Biochemist: The target is bacterial 7,8-dihydroneopterin aldolase: MIIKINEIQLFGYHGLYEEEKENGQNFIISLSIDIDYMDNNDKIENTLDYTKILNEVKDTFNQKRYNLIESLAVAISDNLMTNKKIKSLDISIKKESPPIDAKLSSVEVNLRKIR

The starting minibinder is: MEEEDEGLNIEELEERIEELRKELKVLMEYTDKGSDLYDAMIAKAEDEEERKRLKEEQKILYRAEMKVSMRLYRAKQRLKRLLKEEEQ

In silico complex, binder last:
């Protein structure tokens, strides 16, 4: 079963450029989580607690300042994958306002983790 | 819960923002070096309890930096409000 948590918006100071570290920007985080539905066997034990997932994302996001959003994506995915119900995880992180002299709407990293 | 920098005019607030920028730059040098040290210690930790403790200490390291970052954010928001009021 796939559970999607789309467009978690967090403000932070991650980035390599001084403008990013000084001014901050919005980061948009999306998750696609594959859980082992077949073990449910028509019994409701626990669904994936998306409140706990959101808290883990926020905690990792605020753990330290990361220079690279790919490092942040690895940190978040590794922490989430400690939940053994998760078979695979796709994470997307994008910066909305990178200080680049170019016409673009965002810079995005995608990462997939498989158990 | 009081707003910081209330009562400053536009010029005073701009000076306050520059002071906060300089303070933040100094703090970031400290936290960057301290965070690198914690990353190395966390990588070498063999005990989960030690690793968790080191991660918590790393979070605490950023508290002073985050406090200045928030002050800077609030000062910039206050400046935006004053500039908007001047246009009206």
């Amino acid at each position: 079963m796939i559970i999607k948590i789309n467009e978690i918006q967090l403000f932070g100071y991650h980035g390599l450029y001084e403008e990013e570290k000084e001014n901050g920007q919005n980061f948009i985080i999306s998750l696609s989580i594959d859980i082992d539905y077949m073990d449910n066997n028509d019994k409701i034990e626990n669904t994936l607690d998306y409140t706990k997932i959101l808290n883990e994302v926020k905690d990792t996001f605020n753990q330290k300042r990361y220079n690279l959003i790919e490092s942040l994506a690895v940190a978040i995915s590794d922490n989430l994958m400690t939940n053994k119900k998760i078979k695979s995880l796709d994470i997307s992180i994008k910066k909305e306002s990178p200080p680049i002299d170019a016409k673009l709407s965002s810079v995005e990293v995608n990462l997939r983790k498989i158990r | 819960m009081e707003e910081e920098d209330e009562g400053l005019n536009i010029e005073e607030l701009e000076e306050r923002i520059e002071e906060l920028r300089k303070e933040l730059k100094v703090l970031m040098e400290y936290t960057d070096k301290g965070s690198d040290l914690y990353d190395a210690m966390i990588a070498k930790a063999e005990d989960e309890e030690e690793r968790k403790r080191l991660k918590e200490e790393q979070k605490i390291l950023y508290r002073a930096e985050m406090k200045v970052s928030m002050r800077l954010y609030r000062a910039k928001q206050r400046l935006k409000r004053l500039l908007k009021e001047e246009e009206q």

Structural biologist: Every structure and every effect on binding here is a computed prediction, not a measurement.

Biochemist: Does mutating the binder's lysine 59 to tyrosine and tyrosine 62 to glutamine make it better or worse?

Structural biologist: Far worse, by prediction. In the template, our best design so far, both sit on the second helix: Lys59 rests against the target's Gln63, and Tyr62 against its Lys64 and Arg65. The variant has no reliable pose. Glutamine may poorly replace a ring lying along those long side chains.

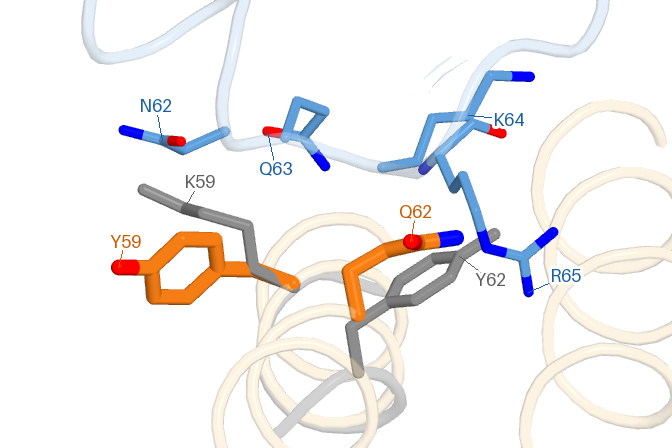
Tyrosine 62 to glutamine and lysine 59 to tyrosine, overlaid on the template's pose near target Gln63, Lys64 and Arg65, with old side chains gray, new ones orange and target residues blue. These views use one predicted model apiece and draw its polar contacts as dashes; the text follows the consensus of the predictions, so the two can differ.

Biochemist: Rate arginine 21 to glutamate with tyrosine 62 to leucine.

Structural biologist: Strongly negative for predicted affinity. The binder's Arg21, on the first helix, forms a salt bridge with target Glu22, which glutamate could repel. Leucine is hydrophobic but lacks tyrosine's flat face. With no dependable pose, either could be responsible.

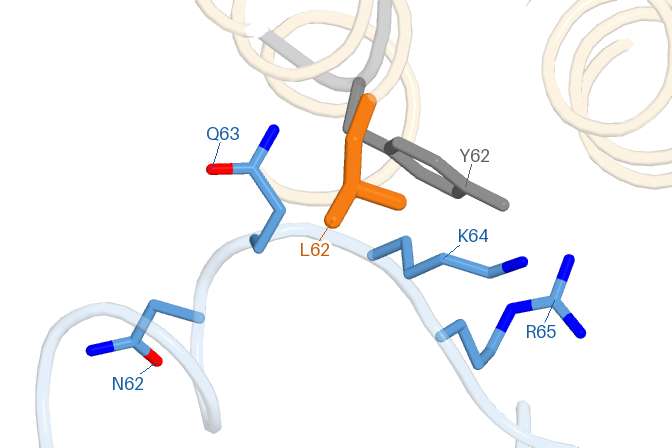
Tyrosine 62 to leucine beside target Gln63, Lys64 and Arg65.

Biochemist: Do arginine 21 to tyrosine and lysine 55 to tyrosine beat the template?

Structural biologist: No, the model gives a poorer binder. Tyr21 touches target Glu22 without the salt bridge, though the binder's Lys25 now makes one. Tyr55 keeps the backbone hydrogen bond to target Gln63 and adds packing there. These contacts don't explain the decline.

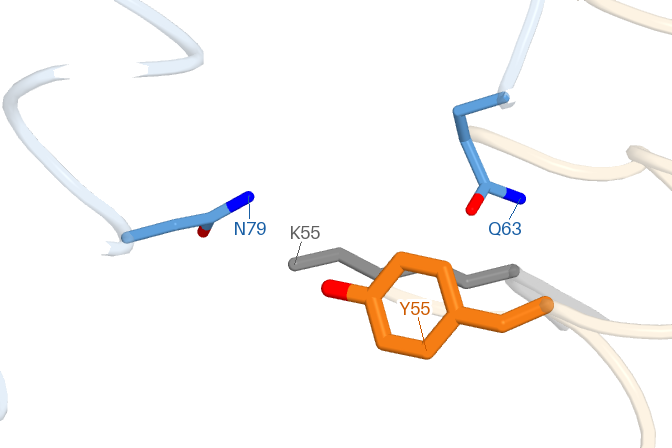
Lysine 55 to tyrosine near target Gln63 and Asn79.

Biochemist: Classify tyrosine 62 to lysine with serine 69 to aspartate.

Structural biologist: Sharply affinity-reducing, as computed, with no trustworthy placement. Lysine would bring positive charge to the target's Lys64 and Arg65, while aspartate would put a charge where the binder's small Ser69 meets target Tyr13.

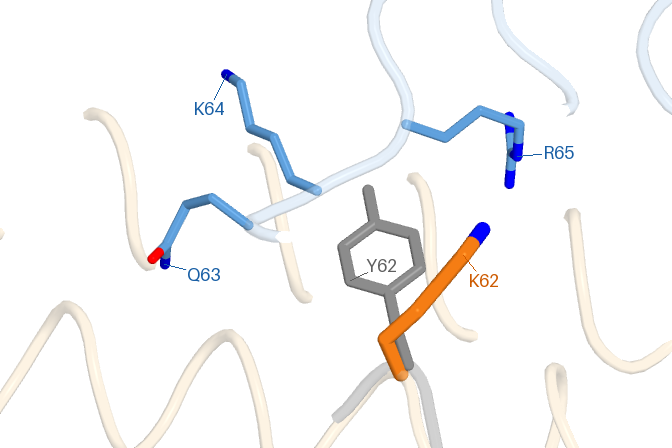
Tyrosine 62 to lysine, overlaid on the template's pose near target Lys64 and Arg65.

Biochemist: Is arginine 21 to tryptophan with aspartate 39 to proline an improvement?

Structural biologist: No, a large predicted step backward. The mutations remove the charges that pair with target Glu22 and Lys64, respectively, and proline may distort the first helix. The model finds no convincing arrangement.

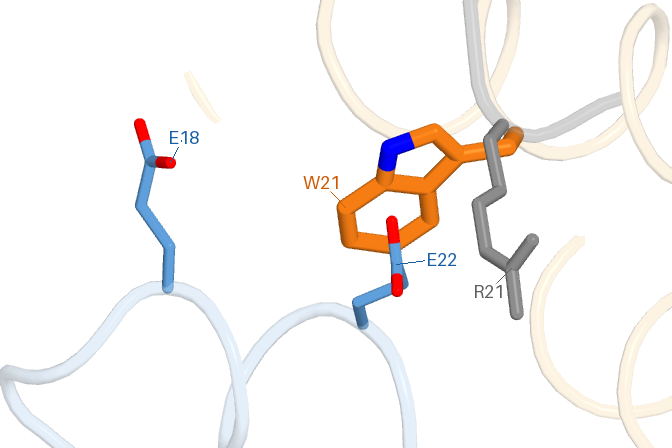
Arginine 21 to tryptophan, overlaid on the template's pose near target Glu18 and Glu22.

Biochemist: Keep or cut tyrosine 62 to glutamate with glutamate 65 to serine?

Structural biologist: Cut; modelled binding worsens greatly and the pose is uncertain. The binder gives up both its ring against target Lys64 and Arg65 and Glu65's salt bridge to Arg65. Moving the negative charge to position 62 apparently doesn't compensate.

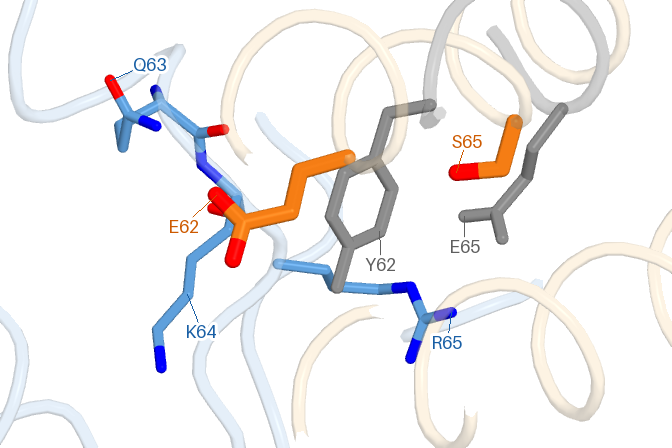
Tyrosine 62 to glutamate and glutamate 65 to serine, overlaid on the template's pose near target Lys64 and Arg65.

Biochemist: Better or worse with aspartate 32 to alanine and serine 69 to tyrosine?

Structural biologist: Much worse, the prediction says. Alanine cannot make Asp32's salt bridge to target Arg65, and tyrosine may crowd target Tyr13 where serine fits. Without a credible pose, both remain inferences.

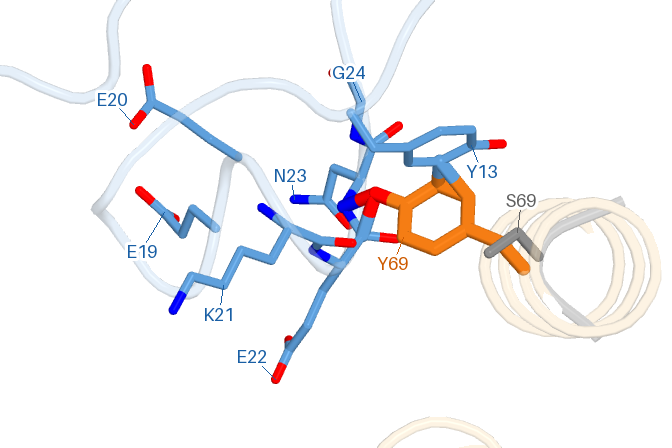
Serine 69 to tyrosine near target Tyr13, Lys21 and Glu22.

Biochemist: How do you rate lysine 59 to glutamate with glutamate 65 to aspartate?

Structural biologist: Negative, most likely; the predicted pose is unreliable. The first reverses the charge beside target Gln63. The second keeps its charge but shortens the reach toward target Arg65. Their effects can't be separated.

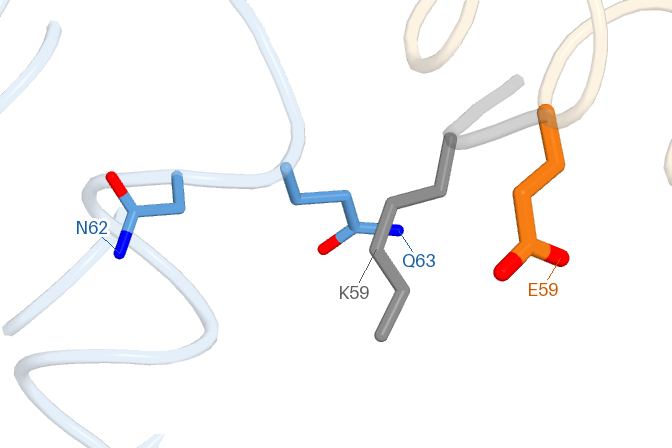
Lysine 59 to glutamate beside target Asn62 and Gln63.

Biochemist: Do threonine 31 to tryptophan and aspartate 39 to tryptophan give a better binder?

Structural biologist: No, a far poorer one in the model, with no settled pose. The binder's Thr31 only grazes target Arg65, and Asp39 pairs with target Lys64. Bulky rings may fit badly along this charged patch.

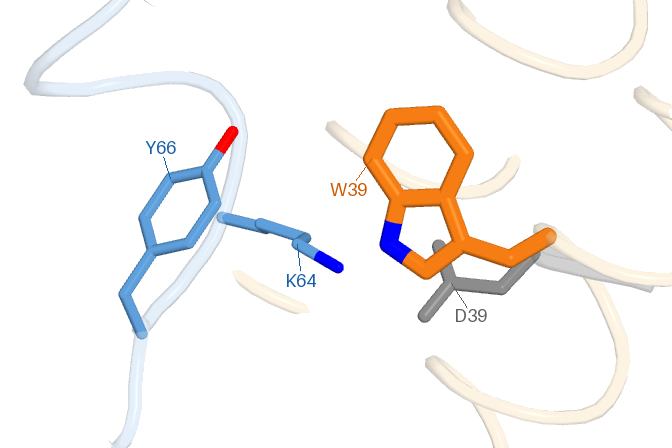
Aspartate 39 to tryptophan, overlaid on the template's pose near target Lys64 and Tyr66.

Biochemist: How would you class aspartate 39 to lysine with tyrosine 62 to serine?

Structural biologist: As strongly reducing predicted affinity. Lysine could repel target Lys64 where aspartate attracts it, and serine offers little of tyrosine's packing surface. Again the binder can't be placed with confidence.

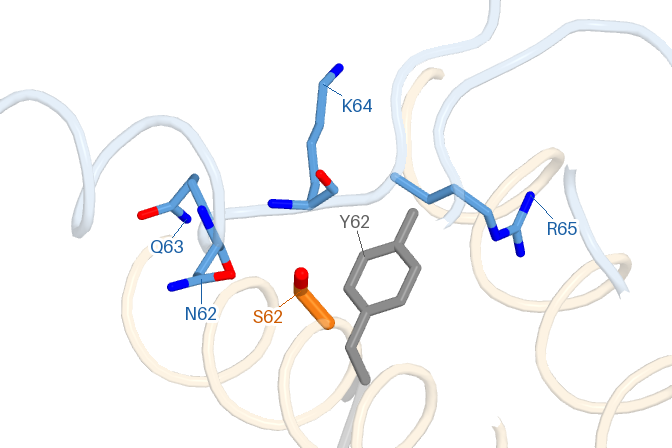
Tyrosine 62 to serine, overlaid on the template's pose near target Lys64 and Arg65.

Biochemist: Does glutamine 58 to lysine with glutamate 65 to asparagine improve on the template?

Structural biologist: No, the computed step is far backward, and the pose doubtful. The binder's Gln58 hydrogen-bonds to target Gln63 and leans on Lys64, where another lysine may be repelled. Asparagine also removes the charge facing target Arg65.

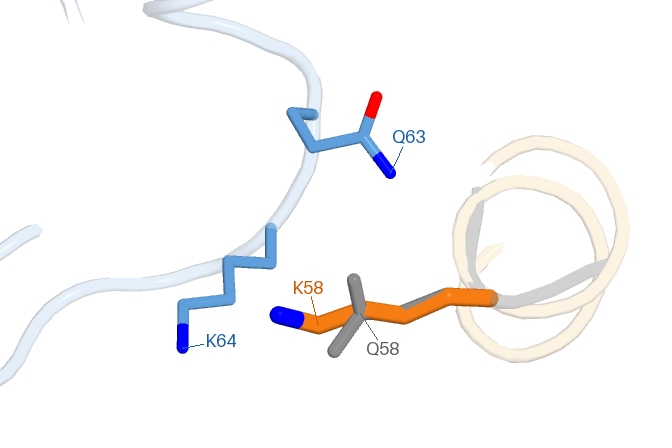
Glutamine 58 to lysine, overlaid on the template's pose near target Gln63 and Lys64.

Biochemist: Your call on tyrosine 62 to aspartate with leucine 72 to proline?

Structural biologist: Cut; predicted binding falls steeply, with no clear pose. Aspartate forfeits the ring against target Lys64 and Arg65. Proline replaces a leucine touching target Glu22 and may kink the second helix.

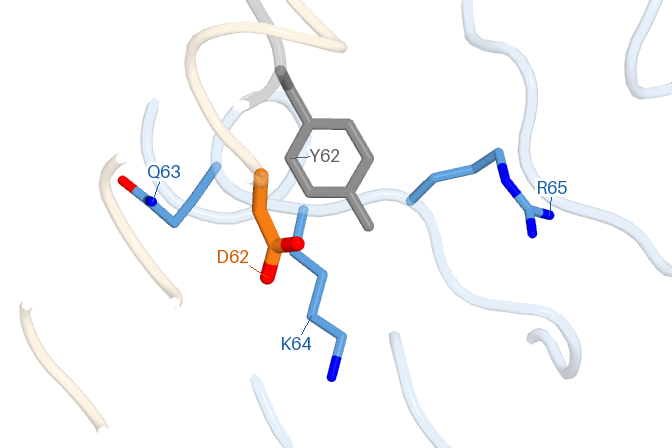
Tyrosine 62 to aspartate near target Lys64 and Arg65.

Biochemist: Do arginine 21 to lysine and lysine 80 to aspartate make it better or worse?

Structural biologist: Better, by prediction, and this becomes the template. The binder's Lys21 drops the contact with target Glu22, and position 80 has no lasting target contact before or after. Elsewhere, binder Leu24 and Met28 gain packing on target Tyr13, and Asp32 pairs with the target's own Lys21. Asp39's salt bridge to target Lys64 and the hydrogen bonds to target Gln63 disappear. The gain may be indirect, and neither mutation can claim it alone.

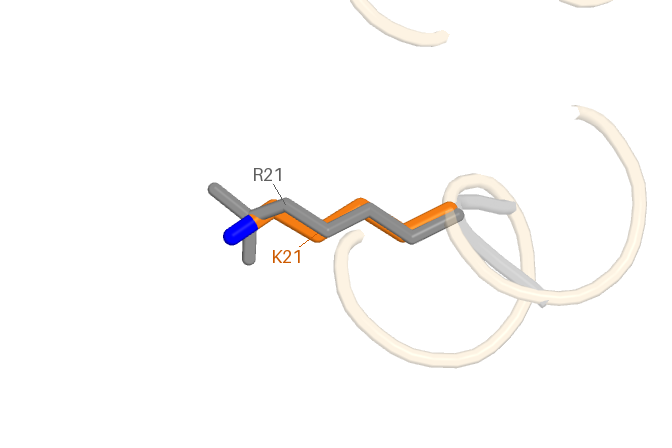
Arginine 21 to lysine, with the old binder overlaid on the new pose and no target residue near enough to draw.

Biochemist: Rate glutamate 65 to glycine with serine 69 to methionine.

Structural biologist: Negative for expected affinity. Glycine loses the salt bridge to target Arg65 and may loosen the helix. Met69 still touches target Tyr13, but the binder shifts. Its Leu24 and Met28 leave that ring and its Asp32 leaves target Lys21, though earlier contacts with target Lys64 and Gln63 return.

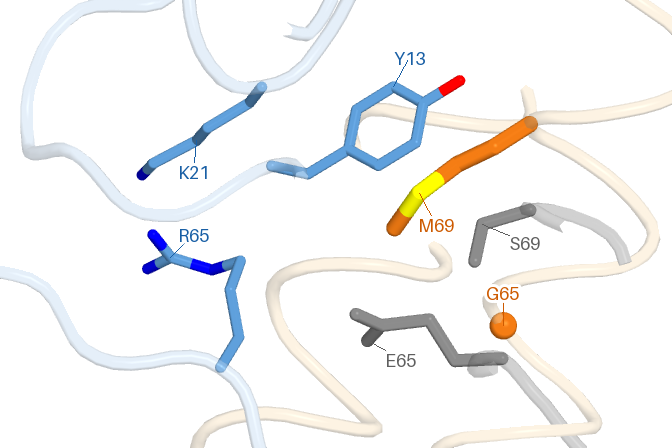
Serine 69 to methionine and glutamate 65 to glycine near target Tyr13, Lys21 and Arg65.

Biochemist: Does glutamate 65 to asparagine with methionine 66 to leucine beat the template?

Structural biologist: No, they're predicted to be on par, so the template stays. Asn65 loses the salt bridge to target Arg65. Position 66 trades the target's Asn62, Lys64 and Arg65 for its Tyr13, while binder Asp39 regains target Lys64. Glu65's bridge therefore seems dispensable, at least in this combination.

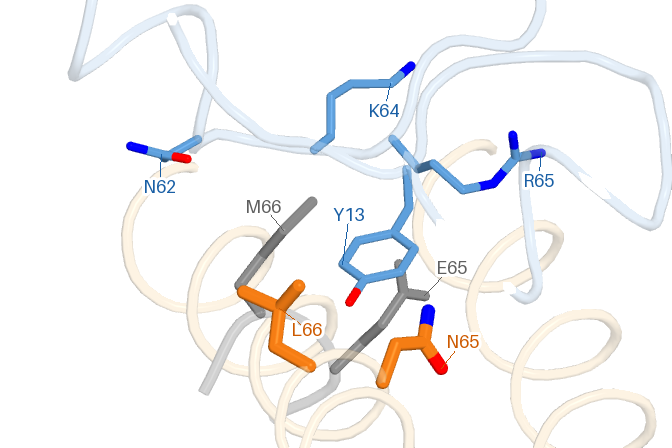
Methionine 66 to leucine and glutamate 65 to asparagine near target Tyr13, Asn62, Lys64 and Arg65.

Biochemist: Classify leucine 24 to serine with tyrosine 62 to alanine.

Structural biologist: Heavily affinity-reducing in the model. Ser24 loses leucine's packing on target Tyr13, and Ala62 merely brushes target Asn62, Gln63 and Lys64. The pose moves, and binder Met66 leaves target Lys64 and Arg65. Polar contacts gained elsewhere seem unable to replace the lost packing.

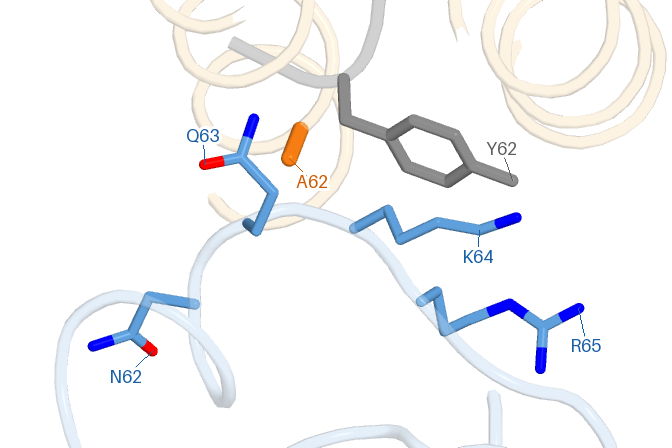
Tyrosine 62 to alanine beside target Asn62, Gln63, Lys64 and Arg65.

Biochemist: Is methionine 28 to isoleucine with tyrosine 73 to arginine an improvement?

Structural biologist: Yes, a predicted improvement, and the new template. Ile28 keeps only target Lys21, where methionine also reaches Tyr13 and Arg65. Arg73 lies against target Phe11 as tyrosine did, possibly allowing a cation–π interaction. The binder's Lys21 and Leu24 now meet target Glu22, and its Asp39 pairs with target Lys64 again. The credit can't be divided between the mutations.

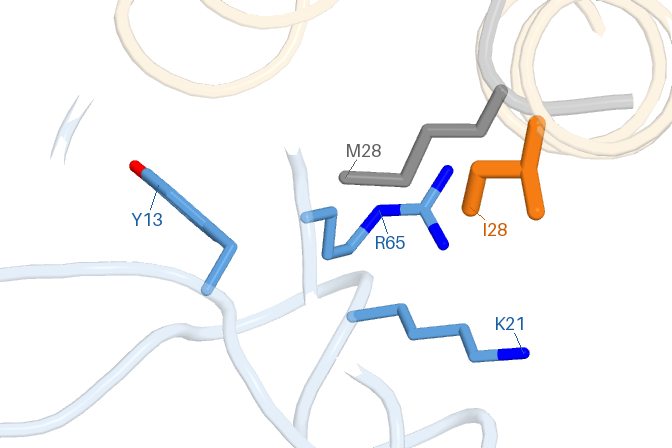
Methionine 28 to isoleucine near target Tyr13, Lys21 and Arg65.

Biochemist: Keep or cut lysine 21 to arginine with serine 69 to leucine?

Structural biologist: Cut; computed binding worsens, although Arg21 restores the salt bridge to target Glu22. Leu69 touches target Tyr13 and Glu22 but loses the backbone hydrogen bond that Ser69 makes with Tyr13 in this template. Binder Tyr62 also slips off target Asn62. A larger side chain may disturb a close fit.

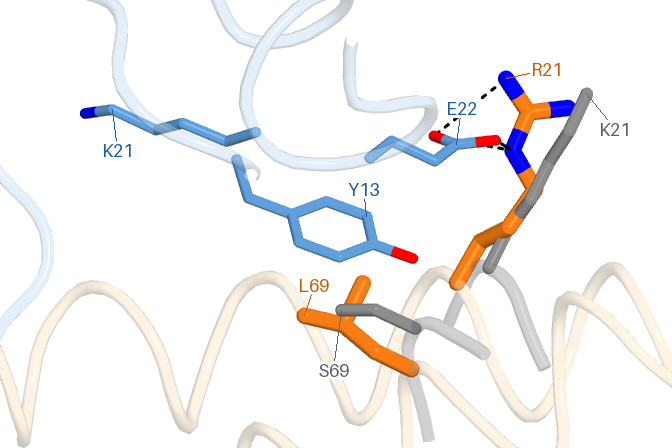
Serine 69 to leucine and lysine 21 to arginine near target Tyr13, Lys21 and Glu22.

Biochemist: Better or worse with lysine 21 to arginine and lysine 67 to glutamate?

Structural biologist: Worse, as predicted. Arg21 again bridges to target Glu22, and binder Thr31 gains a hydrogen bond to target Arg65, while Tyr62 again leaves target Asn62. Position 67 makes no stable target contact either way. That casts suspicion on arginine, but the charge reversal could act indirectly, and the contacts don't settle it.

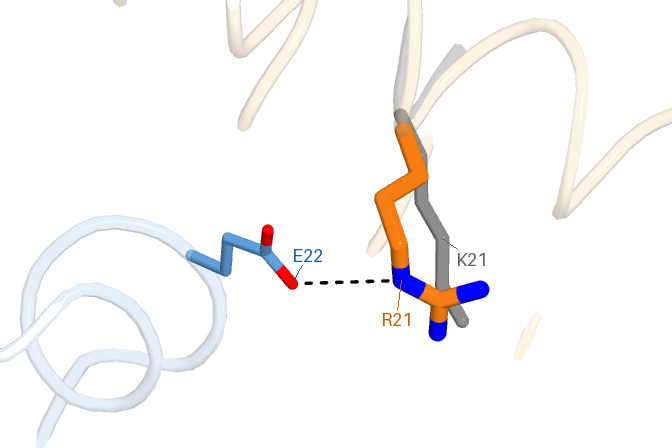
Lysine 21 to arginine beside target Glu22.

Biochemist: Which design is best overall?

Structural biologist: The one carrying arginine 21 to lysine, methionine 28 to isoleucine, tyrosine 73 to arginine and lysine 80 to aspartate. It is predicted to be far better than the start, with a confidently modelled interface.

Its sequence is: MEEEDEGLNIEELEERIEELKKELKVLIEYTDKGSDLYDAMIAKAEDEEERKRLKEEQKILYRAEMKVSMRLRRAKQRLDRLLKEEEQ

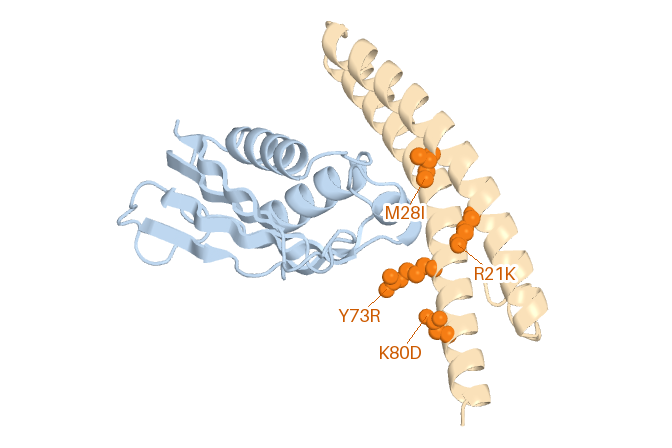
The whole final complex, with the target pale blue, the binder pale orange and side chains differing from the start as orange spheres.

Biochemist: What does this target want from a binder?

Structural biologist: The predictions favor a tyrosine at binder position 62, lying against target Asn62, Lys64 and Arg65. Every variant replacing it fares far worse, although each carries a second mutation. Around it, they favor acidic binder residues: Asp32 for target Lys21 and Arg65, and Asp39 for target Lys64. Binder Glu65 also pairs with Arg65 but appears more negotiable. The binder's Lys55, Gln58 and Lys59 line target Gln63.

Beside target Tyr13, they favor a small serine at binder position 69, with Met70 packing alongside and Arg73 on target Phe11. The binder's Lys21, Leu24, Leu72 and Lys76 surround target Glu22, and its Ile28 rests on target Lys21.

The patterns to avoid, all inferred from paired mutations, are losing the ring at 62, bulk or charge at 69, prolines within the helices, and new lysines facing target Lys64 and Arg65. An extra salt bridge is no guarantee either: the favored design has lysine at position 21, even though arginine pairs with target Glu22.